# Editing a minibinder against an Actinokineospora recombinase family protein

The target, a recombinase family protein from Actinokineospora (possibly just one domain of it): MATPVVYGYIRTATEDPAGVLEYRAAIEVLCAREGWELGAVFQDVGSPLDAEGRPGFRGLLDAAAMPRTTAVVLVDSTHLSPRPAMQAELAARICRTGAAVTVVHGAVPEPDHRHETHGGPGVQ

The starting design, an 81-residue minibinder: MSEKILDEIVDEIIMEFGLPDSYKTRTLLQNMVLTLAVFLREGETPEEVLKRYRSPDDIPEEVKKRVLEKVREYLRRAAAA

A model of the two together, with the target as the first chain:
Amino acid sequence: MATPVVYGYIRTATEDPAGVLEYRAAIEVLCAREGWELGAVFQDVGSPLDAEGRPGFRGLLDAAAMPRTTAVVLVDSTHLSPRPAMQAELAARICRTGAAVTVVHGAVPEPDHRHETHGGPGVQ
Amino acid sequence: MSEKILDEIVDEIIMEFGLPDSYKTRTLLQNMVLTLAVFLREGETPEEVLKRYRSPDDIPEEVKKRVLEKVREYLRRAAAA
């Protein structure tokens, strides 16, 4: 039986080594408290808001797609984006891998599935 | 993988291949190291990992192979401890 694993993700708009350390520690504390195995923390430091080349987020999606991954952990939803619509889109991308989205602080970002038509019959 | 070990691997790769020591390059390498480690921990063979993982445009394929070697060495040592 495979042991569940979670992965963290950090994004900062500017290089901020001290901030990254704090964010990583917050994720580690939550995982330790919950008894979750934290496999890695991916990061995009100094990343533009609409970064197409978010190599950390790409690695996160690769990790989240693994069979035993249960969740992605963010410090808060702004680490996906400061823009709520983008937060929802990126949360949807994570959820499509099969992983849940969890945060250390604040509200869990709601995935935006509205680009999919409501013509889909009852989804279980 | 600790942040210290991650930084050591990235430092060594930058030095061995003469890569730019820039935020962009470090970010690409850091995320490569972490992703390769995930695939290996999940049971993929080195050959499977090399096929699945695509190098970023600015990172030569030989760098990927060297990073994989370093990650395998780290994981082997971690398992023996």
């Amino acid at each position: 039986m495979a042991t569940p694993v979670v992965y963290g993700y950090i994004r900062t708009a500017t290089e901020d080594p001290a901030g990254v350390l704090e964010y990583r520690a917050a994720i580690e504390v939550l995982c330790a408290r919950e008894g979750w195995e934290l496999g890695a923390v991916f990061q995009d430091v100094g990343s533009p808001l609409d970064a197409e080349g978010r190599p950390g987020f790409r690695g996160l999606l690769d990790a989240a797609a693994m069979p035993r991954t249960t969740a992605v952990v963010l410090v808060d939803s702004t680490h996906l984006s400061p823009r709520p619509a983008m937060q929802a889109e990126l949360a949807a991308r994570i959820c499509r891998t099969g992983a849940a989205v969890t945060v250390v602080h604040g509200a869990v970002p709601e995935p935006d599935h509205r680009h999919e038509t409501h013509g889909g019959p009852g989804v279980q | 993988m600790s942040e210290k070990i991650l930084d050591e691997i990235v430092d060594e790769i930058i030095m061995e291949f003469g890569l730019p020591d820039s935020y962009k390059t470090r970010t690409l390498l850091q995320n490569m190291v972490l992703t390769l480690a995930v695939f290996l921990r999940e049971g993929e063979t080195p050959e499977e990992v090399l096929k699945r993982y695509r190098s970023p445009d600015d990172i030569p394929e030989e760098v990927k192979k060297r990073v994989l070697e370093k990650v395998r060495e780290y994981l082997r040592r971690a398992a023996a401890a």

The site centred on a target strand running from Val41 to Val45, with Tyr7 on another strand nearby. Around it lay a helix carrying Pro55, Gly56, Asp62 and Ala63, a helix carrying Pro17, Leu21 and Arg24, and loop residues including Glu15, Met66 and Arg68. The binder laid its helix 2 across this surface, from Tyr23 at one end to Glu42 at the other.

All structures and effects on binding described here were inferred from computed models, and none was measured. Each design was made from, and compared with, the best one so far, which I call the template.

## The helix 2 face and the start of helix 1

The predicted result of Q30N was a neutral change. The binder's Gln30, on helix 2, had only grazed the target's Gln43, and asparagine, the same amide on a shorter stalk, made no lasting contact. There was apparently little to lose, and the starting design remained the template.

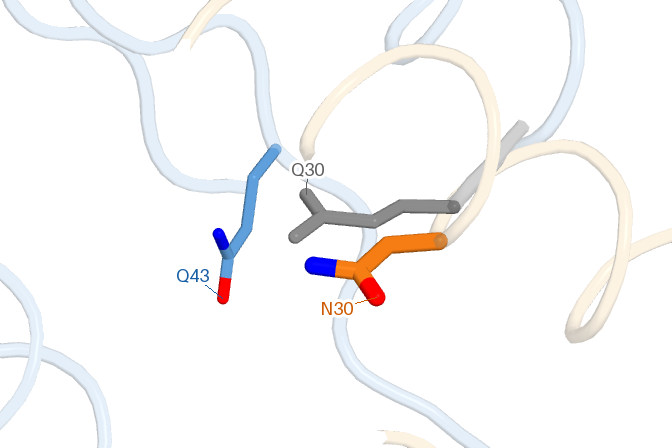
Q30N beside target Gln43, with the old side chain in gray, the new one in orange and target residues in blue, as in all the close-ups. Each close-up shows one of several predicted models, with close polar atoms joined by dashes; the text counts only contacts that most of the models share.

With V38D, the predicted affinity for the target fell sharply. The binder's Val38 had rested against the target's Tyr7 and Ala63, and with aspartate there the complex could no longer be modelled with confidence. A carboxylate is costly to strip of water, so it probably made a poor substitute for valine against a ring and a methyl group.

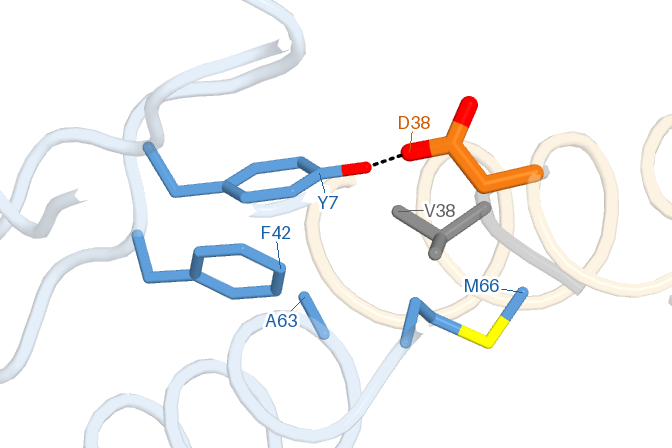
V38D with target Tyr7, Phe42, Ala63 and Met66.

With E3F applied, binding was predicted to be reduced. The binder's Glu3, on helix 1, had brushed the target's Leu21 and Arg24, whereas phenylalanine leaned against the target's Glu28. A nonpolar ring offers a carboxylate no good hydrogen-bonding partner, which may have mattered, but the contacts did not settle the cause. The template kept Glu3.

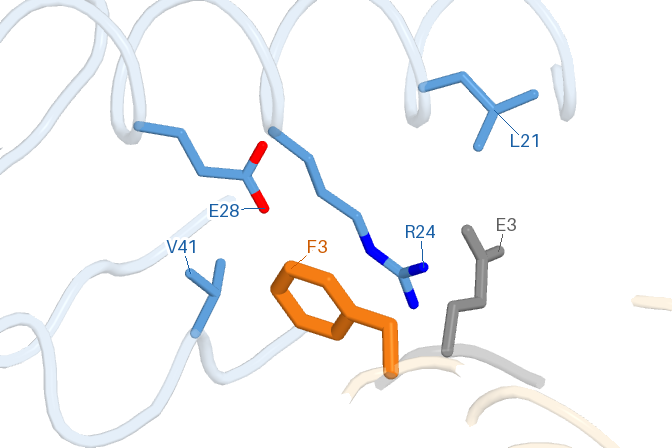
E3F with target Leu21, Arg24, Glu28 and Val41.

For N31H, the computed consequence was a large loss in binding. The binder's Asn31 had hydrogen-bonded to the backbone of target Gln43 while sitting against Pro55 and Gly56, and the histidine design had no reliable placement on the target. A backbone partner cannot swing to meet a new side chain, so I suspect the larger ring could not reproduce the geometry of the small amide.

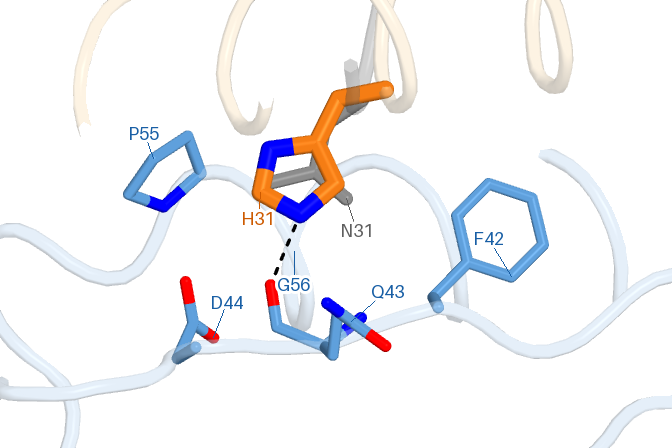
N31H with target Phe42, Gln43, Asp44, Pro55 and Gly56.

When Y23I/V38P was applied, predicted binding went down steeply. The binder's Tyr23 had lain against the target's Glu15 and Val45, and Val38 against Tyr7 and Ala63, but this design gave no trustworthy complex to compare. Isoleucine lacks tyrosine's reach, and proline tends to distort a helix. Either could have been responsible, and both were dropped.

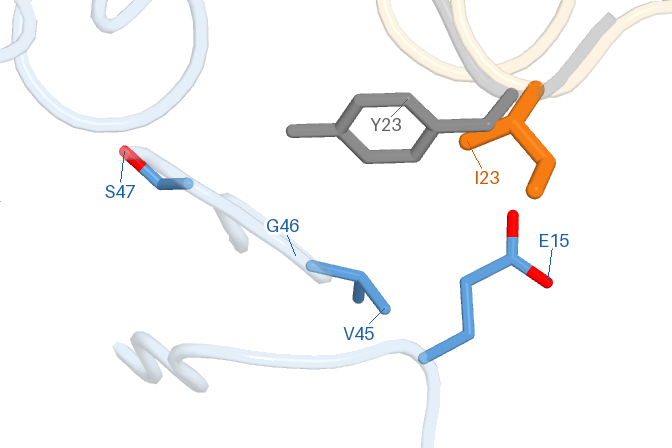
Y23I, with the variant laid onto the earlier design's pose, among target Glu15, Val45, Gly46 and Ser47.

## Helix 2 across the target's strand and neighbouring helix

L34M came out as a predicted improvement. The binder's Leu34 had touched the target's Phe42, and methionine kept that contact while extending to Ala40 and Val41. Its unbranched, flexible chain probably followed the strand better than leucine's forked tip. Further along the interface, the binder's Tyr23 gained a hydrogen bond to target Gln43. This design became the template.

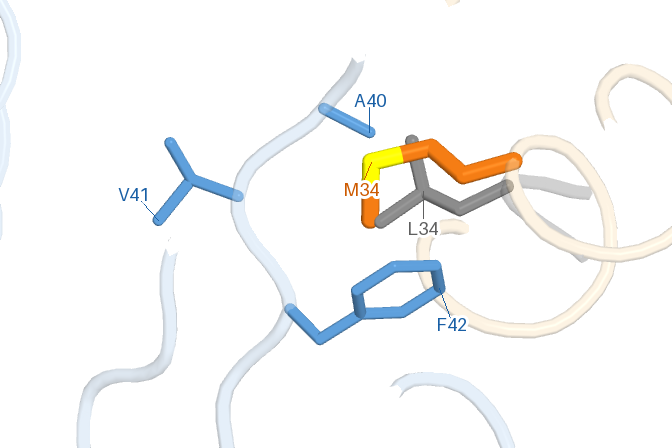
L34M with target Ala40, Val41 and Phe42.

With N31P, the modelled affinity fell. Proline at binder position 31 sat against the target's Pro55 and Gly56 but could not make asparagine's hydrogen bond to the Gln43 backbone. The binder's Tyr23 also lost its bond to Gln43, and its Thr27 lost contact with the same residue. A new contact between binder Thr35 and target Asp62 apparently did not compensate, and Asn31 stayed.

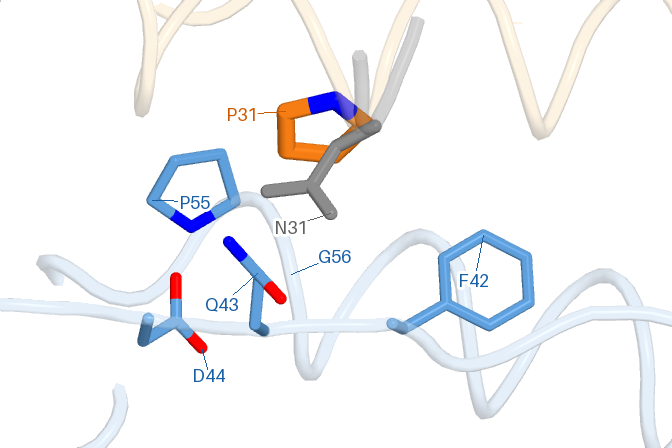
N31P with target Phe42, Gln43, Asp44, Pro55 and Gly56.

Once F39W was applied, binding was predicted to be enhanced. Tryptophan at binder position 39 lay against the same target residues as phenylalanine had, Asp62 and Met66, so no new partner explained the gain. The broader indole may simply have covered them more fully, and methionine is often a good neighbour for an aromatic ring. Trp39 joined Met34 in the template.

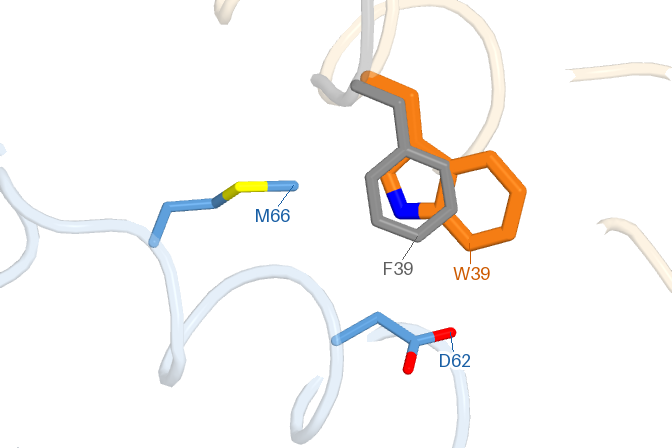
F39W with target Asp62 and Met66.

## The two ends of the helix 2 face

Y23P brought a large predicted loss in complex formation. In the template, the binder's Tyr23 spanned the target's Glu15, Pro17 and Val45 and hydrogen-bonded to Gln43. Proline retained only Glu15, and the binder's Met34 also came away from target Val41. A small ring tied to the backbone presumably could not bridge this stretch of surface, and the edit was discarded.

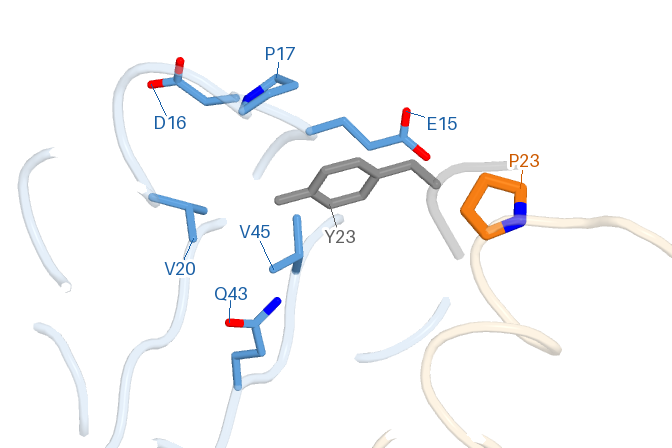
Y23P with target Glu15, Asp16, Pro17, Val20, Gln43 and Val45.

When V38E/E42R was introduced, binding was expected to drop a long way. Glutamate at binder position 38 touched and hydrogen-bonded to the target's Tyr7 but gave up valine's contact with Ala63. Arginine at 42 stayed against target Met66 and formed hydrogen bonds to Tyr7, Thr69 and the Pro67 backbone, while Glu42's salt bridge to target Arg68 disappeared.

The new hydrogen bonds did not make a better design. Putting a charge at 38 echoed V38D, and placing arginine near Arg68 could have been repulsive, but the two effects could not be separated. Neither edit was kept.

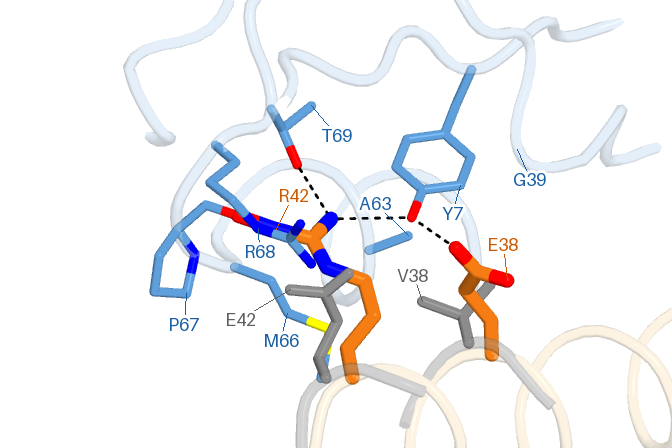
V38E/E42R with target Tyr7, Ala63, Met66, Pro67, Arg68 and Thr69.

## Around the target's Gln43

The prediction for N31Q was a major setback. Glutamine at binder position 31 barely reached the target's Pro55 and Gly56 and made no bond to the Gln43 backbone. The binder's Tyr23 and Thr27 lost their hold on Gln43, and its Met34 lost target Val41. The amide chemistry was unchanged, so the extra methylene probably put it in the wrong place. Together with the histidine and proline designs, this suggested a need for both asparagine's length and its hydrogen bond.

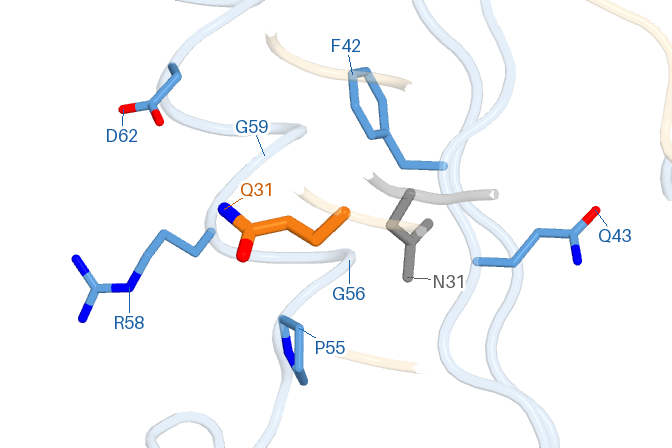
N31Q with target Phe42, Gln43, Pro55, Gly56, Gly59 and Asp62.

With Q30F, the computed affinity fell heavily. Where the binder's Gln30 had only skimmed target Gln43, phenylalanine pressed against it, and the hydrogen bond from binder Tyr23 to Gln43 was lost. Since shortening this side chain had been harmless, the likely trouble was a rigid ring crowding a residue that other parts of the binder relied on. The template kept Gln30.

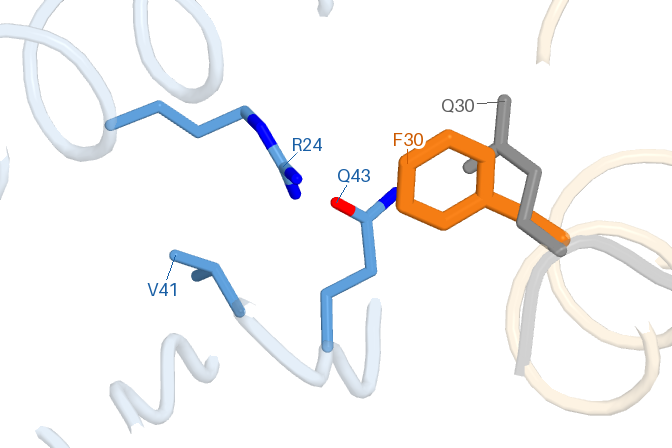
Q30F with target Arg24, Val41 and Gln43.

With Y23R applied, modelled binding was greatly reduced. Arginine at binder position 23 lay against the target's Glu15 and formed a salt bridge with it, and binder Glu3 gained another with target Arg24. However, tyrosine's contacts with Pro17 and Val45 were gone, as was its hydrogen bond to Gln43. Exposed charge pairs compete with water, and these seemed a poor trade for a well-seated ring. Tyr23 stayed.

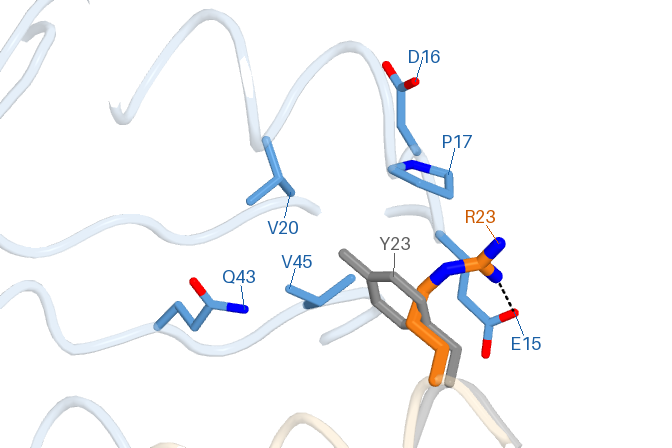
Y23R with target Glu15, Asp16, Pro17, Val20, Gln43 and Val45.

For T27V, the predicted consequence was a gain in binding. The binder's Thr27 had rested on target Gln43, and valine did the same, so the contacts alone did not explain it. The two side chains have nearly the same shape, with a methyl in place of a hydroxyl. Threonine had shown no hydrogen bond to the target, so removing a partly covered polar group may have helped. Val27 was carried into the template.

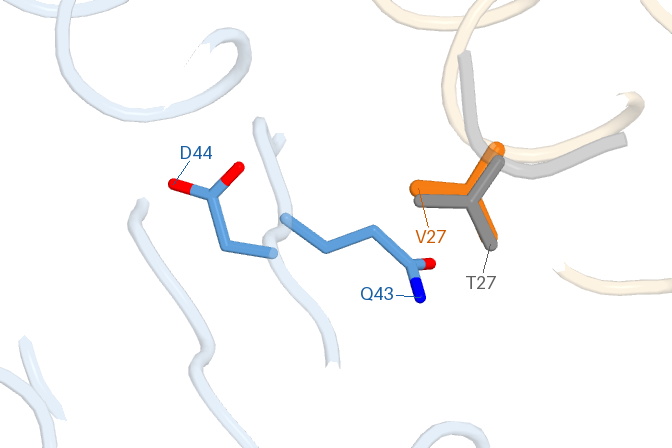
T27V with target Gln43 and Asp44.

## Helix 1 and the central stretch of helix 2

When E3L/T35L was applied, predicted binding went up. On the binder's helix 1, Glu3 had been only just in touch with target Leu21, and leucine settled against Arg24, whose long aliphatic stem can suit a nonpolar neighbour. On helix 2, Thr35 had hovered near the target's Phe42, Gly59 and Asp62, whereas leucine made firm contact with Phe42 and Asp62. The binder's Asn31 also came up against Phe42.

Both leucines plausibly filled loosely occupied space, but neither was tried alone, so the credit belonged to the pair. This design became the template.

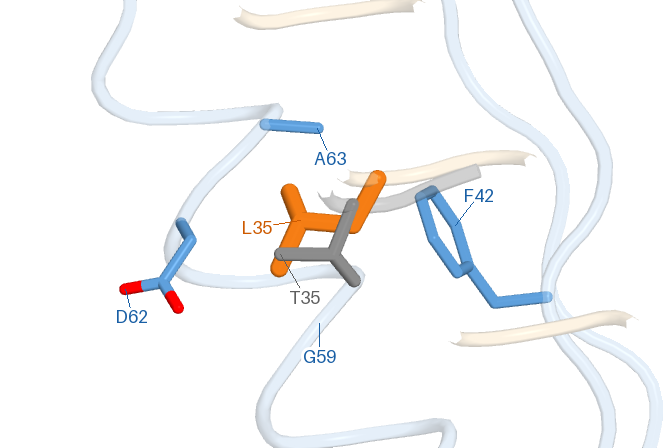
T35L with target Phe42, Gly59, Asp62 and Ala63.

Y23M amounted to a severe setback in predicted binding. Methionine at binder position 23 kept the target's Glu15 and Pro17 but lost Val45 and the hydrogen bond to Gln43. Proline and arginine had lost those same interactions, which suggested that length or hydrophobicity alone could not replace a flat ring tipped with a hydroxyl. The template was unchanged.

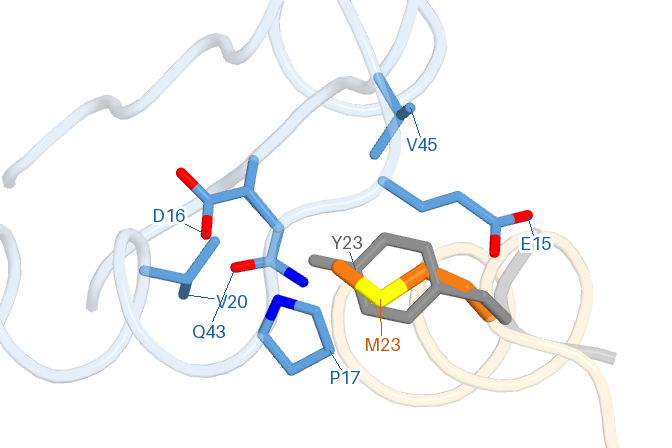
Y23M with target Glu15, Asp16, Pro17, Val20, Gln43 and Val45.

With L3W, the predicted affinity stayed about where it was. Tryptophan at binder position 3 kept leucine's contact with target Arg24, reached Val41 and hydrogen-bonded to Glu28, all without a clear benefit. Bulk alone was therefore unlikely to explain the earlier E3F result. The indole could offer Glu28 a hydrogen bond that phenylalanine could not, although the templates also differed. Leu3 was retained.

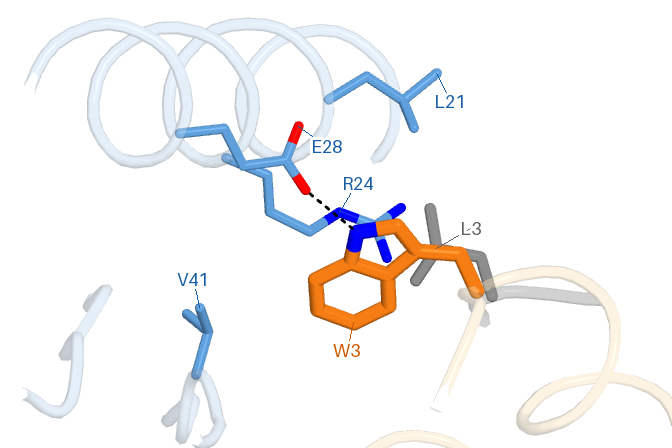
L3W with target Leu21, Arg24, Glu28 and Val41.

With Q30R applied, binding was predicted to be maintained. Arginine at binder position 30 made only glancing contact with target Gln43, as glutamine had. Like asparagine, and unlike phenylalanine, it was polar and did not press on that residue, which probably explained why it was tolerated. The template kept Gln30.

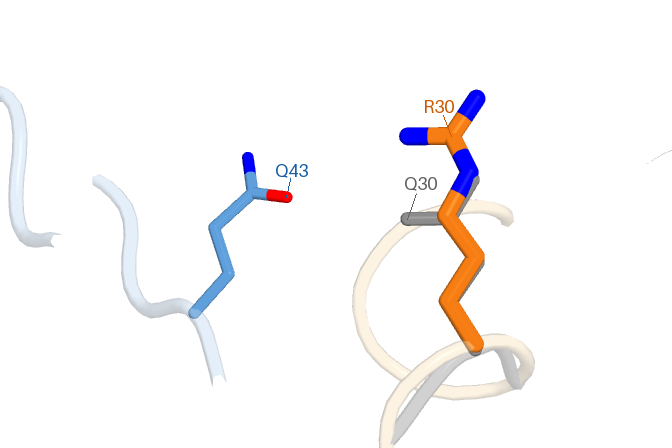
Q30R beside target Gln43.

## The whole interface

The best design overall carried E3L/T27V/L34M/T35L/F39W. It was predicted to bind far better than the starting design, and its interface was modelled with confidence.

Its sequence: MSLKILDEIVDEIIMEFGLPDSYKTRVLLQNMVMLLAVWLREGETPEEVLKRYRSPDDIPEEVKKRVLEKVREYLRRAAAA

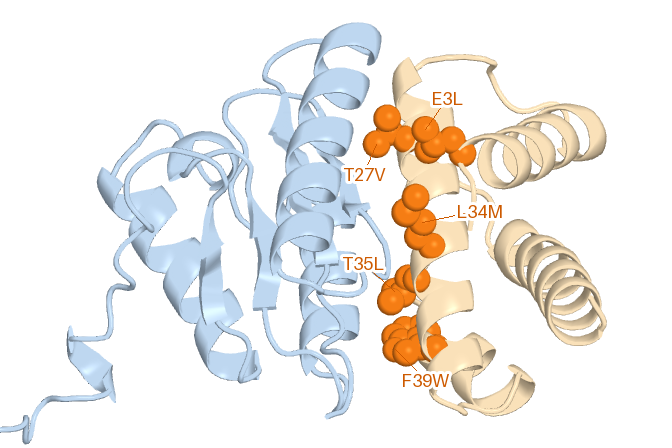
The final complex, with the target in pale blue, the binder in pale orange and the side chains that differ from the start as orange spheres.

The predictions favored a helix laid across the target's Ala40 to Val45 stretch, held by a few precisely fitted side chains. At binder position 23 they favored tyrosine, covering target Glu15, Pro17 and Val45 and hydrogen-bonding to Gln43. At 31 they favored asparagine, bonded to the Gln43 backbone. At 38 they favored a compact nonpolar residue, valine, against target Tyr7 and Ala63.

Around these, the models preferred closer nonpolar coverage: binder Val27 on target Gln43, Met34 along Ala40 and Phe42, and Trp39 over Asp62 and Met66. Binder Leu35 on Phe42 and Asp62 and Leu3 on Arg24 were favored as a pair. Binder Leu28 on target Pro55 and the salt bridge from binder Glu42 to target Arg68 persisted, though neither was tested alone. Position 30 accepted the polar side chains tried, short or long.

The predictions argued against replacing Tyr23 or Asn31, putting an acid at 38, or placing phenylalanine at 30 or 3. They also disfavored gaining salt bridges or hydrogen bonds at the expense of existing packing, and disturbing the contacts around the target's Gln43.